Client: Which surface of my target, a bacterial hypoxanthine phosphoribosyltransferase, does this 67-residue minibinder cover?

Target: MHDDIKTVLLTKEEIDARVQEMGKQIAADYAGKELVVIVLLKGAAWFATDLTRAIDMPLRVDFMVASSYGNGTSTSGSVKVKLDVSEDIKGKDVLVIDDIIDSGVTFASITDMLRHYKPATLKTAALCDKAERRVNGLEADYVGFKIPDEFVVGYGLDYAGDYRNLPFIGILKPAVYARK

Starting binder: GRKELQARYAAIYRKKLLADAKVKNDADVLAKILEYSQEVQRKSGMPVDDVLEIFAEAFKEFKEANR

Structure prediction before any mutation:
Amino acid sequence: MHDDIKTVLLTKEEIDARVQEMGKQIAADYAGKELVVIVLLKGAAWFATDLTRAIDMPLRVDFMVASSYGNGTSTSGSVKVKLDVSEDIKGKDVLVIDDIIDSGVTFASITDMLRHYKPATLKTAALCDKAERRVNGLEADYVGFKIPDEFVVGYGLDYAGDYRNLPFIGILKPAVYARK
Amino acid sequence: GRKELQARYAAIYRKKLLADAKVKNDADVLAKILEYSQEVQRKSGMPVDDVLEIFAEAFKEFKEANR
């Protein structure tokens, strides 16, 4: 696995430090509120585990599994929800956690859908932001790292189901994904 | 086959989660789900993605049982 890595973009230590900073800020912003965290499986599980433990306040955790339909073109993108939230989030302060935001299509669709449940507030956190890939102008409310337009894996980020368990975020060697 | 193996692991680890006195909040449960998923992957070779979905469903059942 490490042999497939061109360079380590974000070390475990850098990620840990940033996650602690984010957790403190979120805890301060939500102090005294009824926080529900929604984790966008699967890749966000690593980040959300560390982040929710860094948010030093009571909170509830729920999950969604959603995928965009495979559109190789710049279509209106639709989201297929495989596992929806089960918490009653009406009137609650909701934070959606994702691993990476690139085009923003899935991000926009999920947040629009969650607003139909009428939370009191709805904000988002992403570990990585590829703003150059964005197509809709949306921004996460909490961003761990702004990263270059590179093929990144590790800390939940995958290529074909592999590399999620790497404790760091690395740039995948072109030879691994260009031949496949 | 693989679905039967998945169901066996889900049942085992759901019981472990319910019995774990150190699990006190939803963040602890999330951490245990990730830990158990990685353990099952190491032991069985089952893709971690499949295991995570099973444990996410089991987590929702755990929350309902502890309301």

Consultant: It covers a helical patch around target Trp46 and Thr49 and the neighbouring strand bearing Val61 and Phe63, with charged residues around the rim. The binder's second and third helices make the contacts. Every structure and effect discussed here comes from computational prediction rather than measurement.

Client: Choose one label for the binder mutant with Ala31Thr, Val48Glu and Asp49Glu: beneficial, detrimental or neutral.

Consultant: Detrimental, by prediction. Originally, binder Ala31 grazes target Thr49 and Arg53, Val48 rests against target Trp46, and Asp49 forms a salt bridge with target Arg164. The mutant cannot be placed reliably. A charge against tryptophan may be unfavourable, but the three effects cannot be separated.

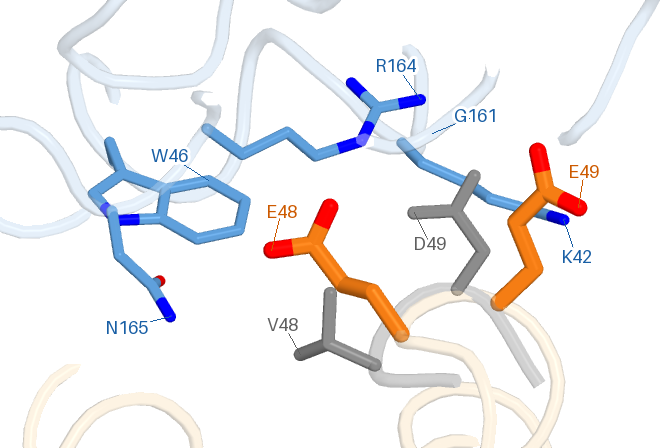
Asp49Glu and Val48Glu are overlaid on the earlier pose near target Lys42, Trp46 and Arg164, with old side chains gray, new ones orange and target residues blue. Throughout, dashed lines are the polar contacts of just the one model drawn; some don't hold up in repeat predictions, and the text doesn't count them.

Client: How would you describe the impact of Val51Ala, Glu57Leu and Lys60Arg on binding?

Consultant: Strongly positive, the prediction says. Binder Arg60 keeps the lysine's salt bridge to target Asp62, its packing against target Leu83 and its hydrogen bonds to the backbone of target Phe63 and Asp84. It adds packing and a hydrogen bond with target Ser86, plausibly because arginine offers more donors. Binder position 51 has no lasting contact and 57 only brushes target Leu83, before and after, though either could contribute. All three mutations carry forward.

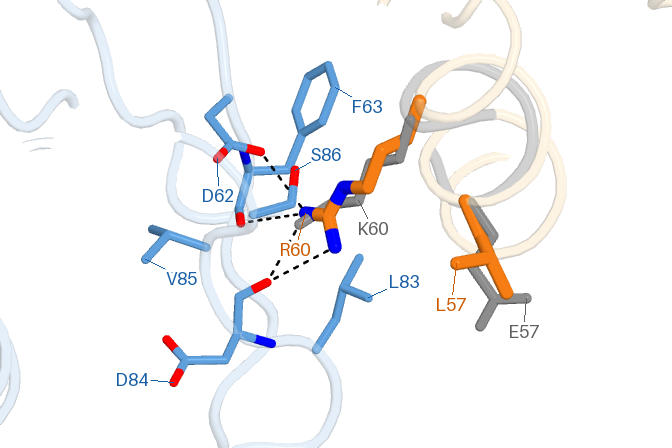
Lys60Arg and Glu57Leu appear with target Asp62, Phe63, Leu83, Asp84 and Ser86.

Client: If we introduce Leu34Tyr, should we expect improvement?

Consultant: No, expect a steep decline. Binder Leu34, on the second helix, lies against target Trp46, and with tyrosine no dependable arrangement emerges. The larger, rigid ring may not fit.

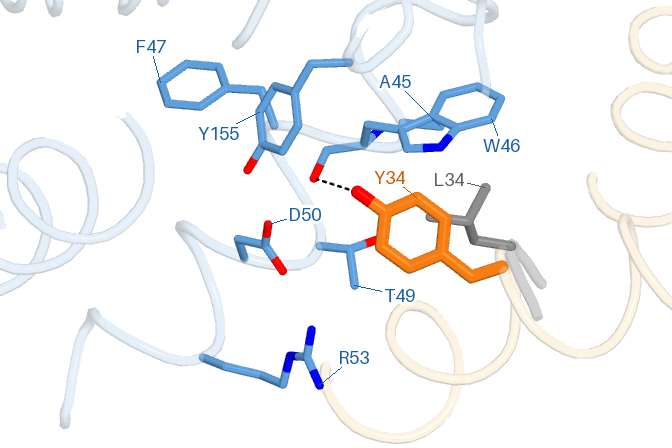
Leu34Tyr is shown beside target Trp46, Thr49 and Asp50.

Client: Does combining Glu53Asp, Leu57Lys and Arg67Met sacrifice binding strength?

Consultant: Yes, predicted strength falls. Binder Glu53 pairs with target Lys42 and Lys82 and touches target Val65, whereas the shorter aspartate keeps only the Lys42 salt bridge. Lys57 loses a faint contact with target Leu83, and Met67, at the binder's tail, loses a salt bridge to target Glu87. Reduced charge pairing may explain the decline.

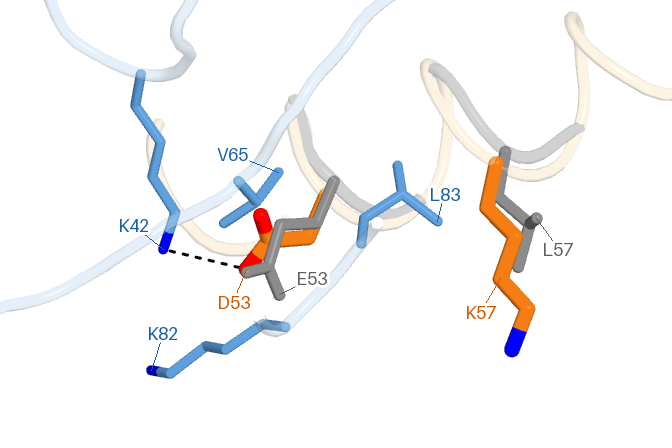
Glu53Asp and Leu57Lys appear with target Lys42, Val65, Lys82 and Leu83.

Client: Tell me whether Ala31Asp binds better or worse than the best design so far.

Consultant: Much worse, as modelled. Aspartate turns light contact with target Thr49 and Arg53 into packing and even forms a salt bridge with that arginine. However, binder Gln38 and Gln41 lose their hydrogen bonds to target Asn165, suggesting that accommodating it shifts the second helix.

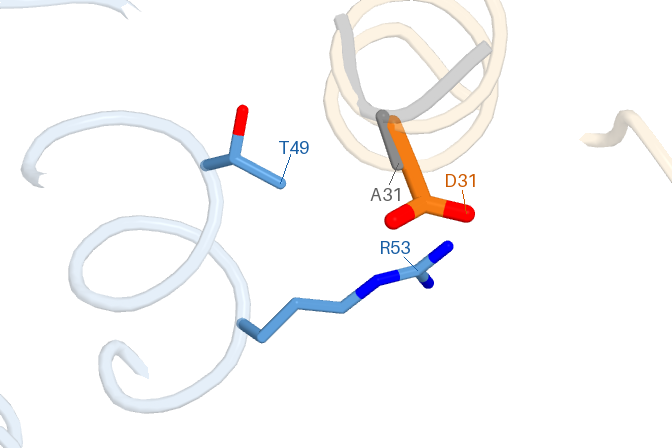
Ala31Asp is shown with target Thr49 and Arg53.

Client: Is Leu30Ser beneficial, detrimental or neutral?

Consultant: Severely detrimental, by prediction. Binder Leu30 nestles among target Ala48, Thr49, Val61 and Phe63, of which serine reaches only Val61. A small polar group probably leaves this largely hydrophobic hollow underfilled.

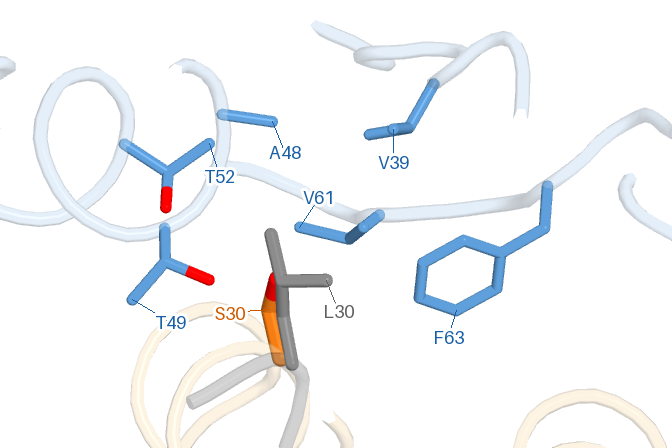
Leu30Ser appears among target Ala48, Thr49, Val61 and Phe63.

Client: What impact do Asp26Val, Arg60Ser and Lys63Gly have?

Consultant: A very negative one is expected. Binder Asp26 and Lys63 both hydrogen-bond to the backbone of target Val61, and pair with target Arg60 and Glu87 respectively. Those side chains go, along with the binder's own Arg60, and the mutant has no trustworthy placement. Glycine may also loosen the helix, but no single mutation can be blamed.

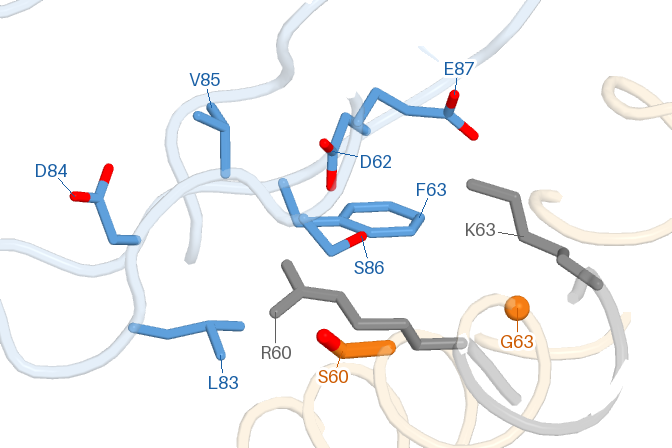
Arg60Ser and Lys63Gly are shown with target Asp62, Asp84, Ser86 and Glu87.

Client: Should we expect Val48Ala to improve the binder?

Consultant: No, expect a large decline. Alanine no longer reaches target Trp46, and the binder's glutamines again release target Asn165. The valine probably helps seat this end of the third helix.

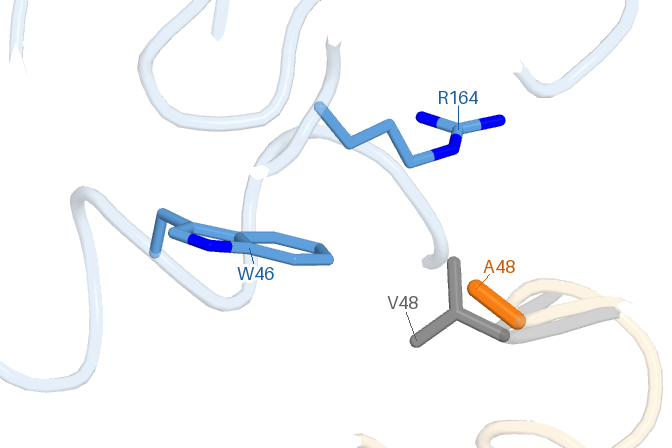
Val48Ala appears beside target Trp46 and Arg164.

Client: Does Val48Trp cost binding strength?

Consultant: Yes, in the prediction, though less than alanine does. Tryptophan keeps contact with target Trp46 and adds target Arg164 and Asn165. Yet the glutamine hydrogen bonds vanish, and binder Ile33 leaves target Phe63. Valine seems large enough to reach without displacing its neighbours.

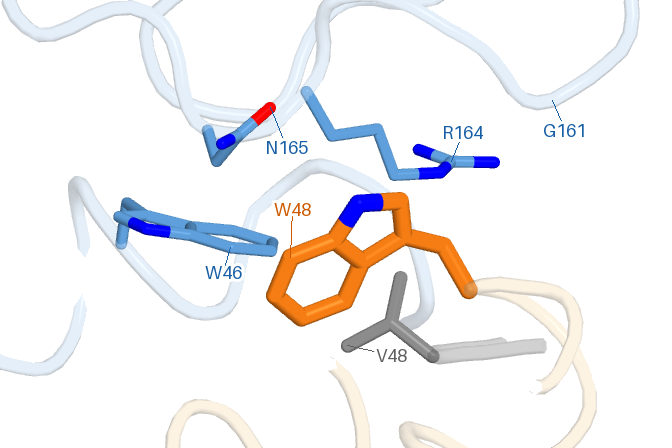
Val48Trp is shown with target Trp46, Arg164 and Asn165.

Client: Do Gln38Phe, Gln41His and Glu53Trp leave binding better or worse?

Consultant: Far worse, as computed. Binder Phe38 lies against target Trp46 and Asn165, but neither it nor His41 keeps the hydrogen bond to that asparagine. Binder Trp53 retains contact with target Val65 while losing the salt bridges to target Lys42 and Lys82. Aromatic packing apparently fails to replace these polar links.

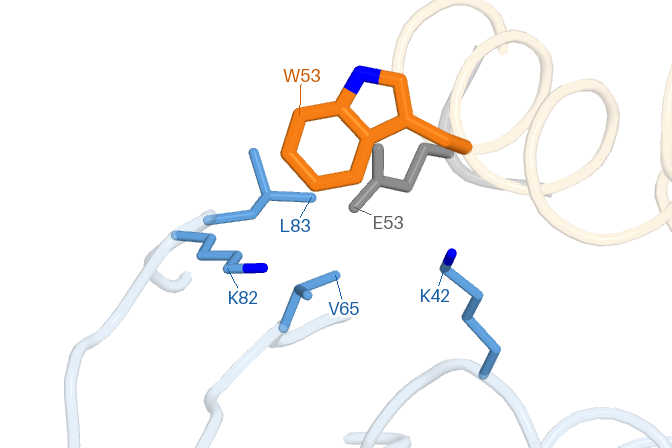
Glu53Trp appears with target Lys42, Val65 and Lys82.

Client: Which label fits Tyr9Glu: beneficial, detrimental or neutral?

Consultant: Beneficial, by prediction, so it joins the best design so far. Neither residue at this position in the binder's first helix holds a target contact. Elsewhere, binder Ala31 settles against target Arg53, and binder Arg67 no longer sits near the like-charged target Arg60. The effect seems indirect, and the contacts don't establish its cause.

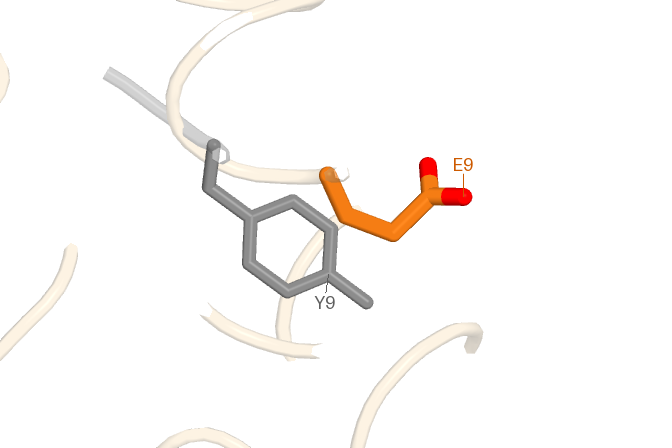
Tyr9Glu is shown with the old binder overlaid on the new pose and no target residue near enough to draw.

Client: How would you describe the effect of Leu34Arg?

Consultant: Negative, most likely. Arginine keeps leucine's contacts with target Trp46 and Thr49, adding a hydrogen bond to the Trp46 backbone and a salt bridge to target Asp50. Meanwhile, binder Leu52 leaves target Ala45. Partly burying a charge may cost more than those bonds repay, and, as with tyrosine, size may matter.

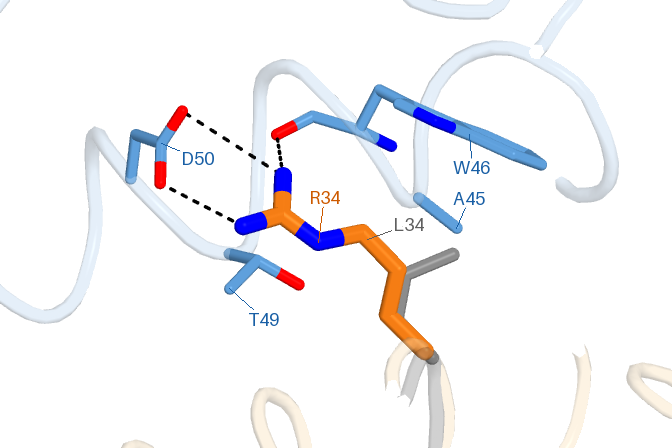
Leu34Arg appears with target Ala45, Trp46, Thr49 and Asp50.

Client: If we introduce Asp26Glu, Ala31Asp and Asp49Glu, should the binder improve?

Consultant: No, expect a sharp decline. Binder Glu26 keeps its predecessor's contacts and adds a salt bridge to target Arg60, while Asp31 presses on target Thr49 as well as Arg53. However, binder Glu49 loses the pairing with target Arg164, and binder Glu53 loses target Lys42. Ala31Asp is a suspect, given its earlier result alone.

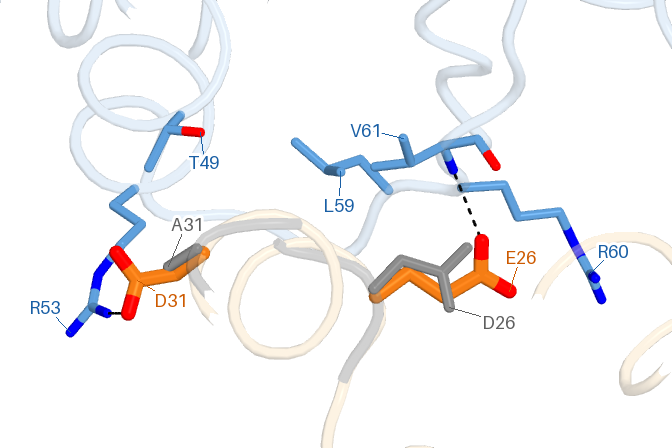
Asp26Glu and Ala31Asp are shown with target Thr49, Arg53, Arg60 and Val61.

Client: Do Ala27Thr, Leu30Phe and Leu52Glu sacrifice strength?

Consultant: Yes, a large loss is predicted. Beforehand, binder Ala27 touches target Thr52, Leu30 fills the space beside target Phe63, and Leu52 covers target Ala45 and Trp46. The mutant's position is too uncertain to assign contacts. Crowding and charge burial are both plausible causes.

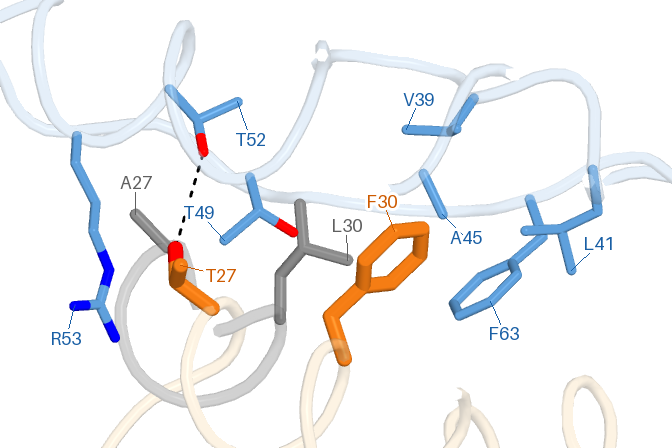
Leu30Phe and Ala27Thr appear with target Thr49, Thr52 and Phe63.

Client: Is binding better or worse with Asp28Gln?

Consultant: Neither; predicted binding is about equal. Binder Asp28 only skims target Arg53 in the best design so far, and glutamine makes no lasting contact, so little seems to be at stake. Aspartate stays.

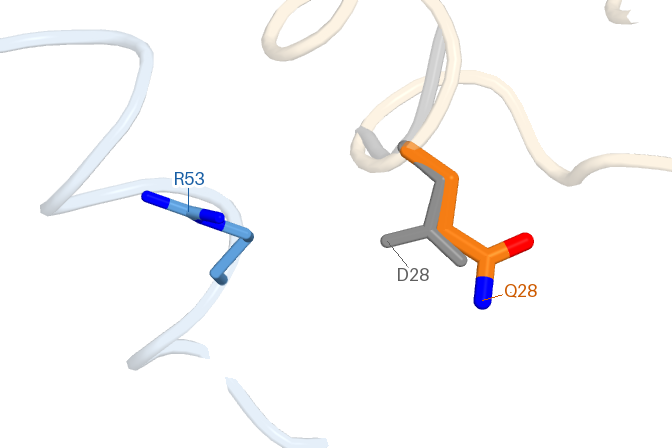
Asp28Gln is shown near target Arg53.

Client: How would you label Gln38Tyr, Asp49Gln and Arg67Met together?

Consultant: Strongly detrimental, as modelled. Binder Tyr38 touches target Trp46 and Asn165 and hydrogen-bonds to the former, but both hydrogen bonds to the latter disappear. Binder Gln49 touches target Lys42 and Arg164 without a salt bridge, and Met67 gives up target Glu87. These polar losses may add up.

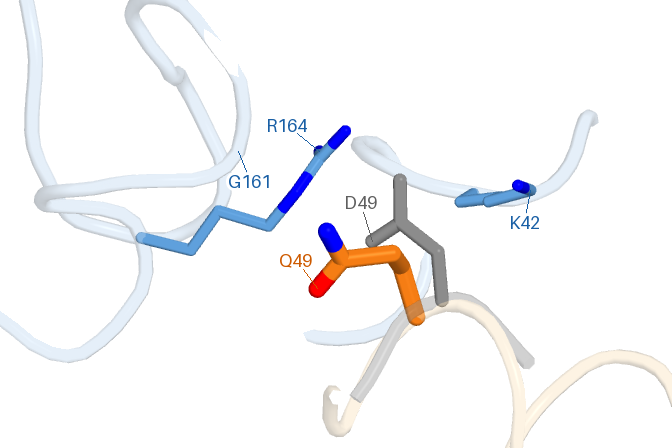
Asp49Gln appears with target Lys42, Gly161 and Arg164.

Client: Which design is best overall?

Consultant: The one carrying Tyr9Glu, Val51Ala, Glu57Leu and Lys60Arg. It is predicted to bind far better than the start, with a confidently modelled interface.

Final binder: GRKELQAREAAIYRKKLLADAKVKNDADVLAKILEYSQEVQRKSGMPVDDALEIFALAFREFKEANR

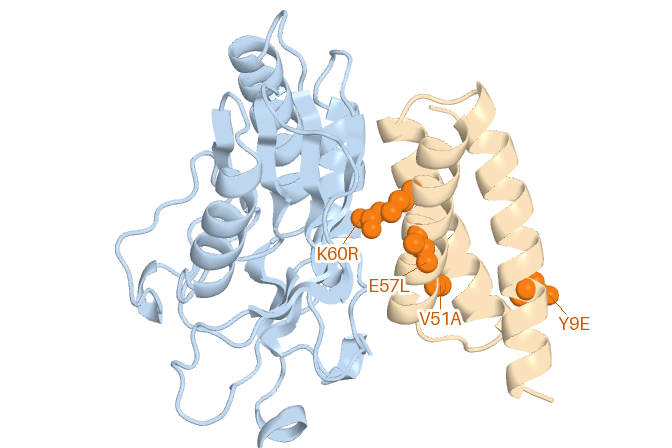
The final complex shows the target in pale blue and the binder in pale orange, with side chains changed from the start as orange spheres.

Client: What does this target want from a binder?

Consultant: The predictions favor a closely fitted hydrophobic centre: binder Leu30 beside target Phe63, and binder Leu34 and Val48 against target Trp46, with a small alanine at binder position 31. Binder Ile33, Leu52 and Ala56 complete that surface, though none is varied alone.

Around it, they favor polar side chains with matching reach and charge, on evidence mostly from combined mutations. Binder Arg60 engages target Asp62, Ser86 and nearby backbone, while binder Asp26 and Lys63 hold the backbone of target Val61. Binder Asp49 and Glu53 meet target Arg164, Lys42 and Lys82, and binder Gln38 and Gln41 bond to target Asn165.

Avoid shrinking, enlarging or charging the central side chains, and be wary of any new contact that comes at the expense of these polar links.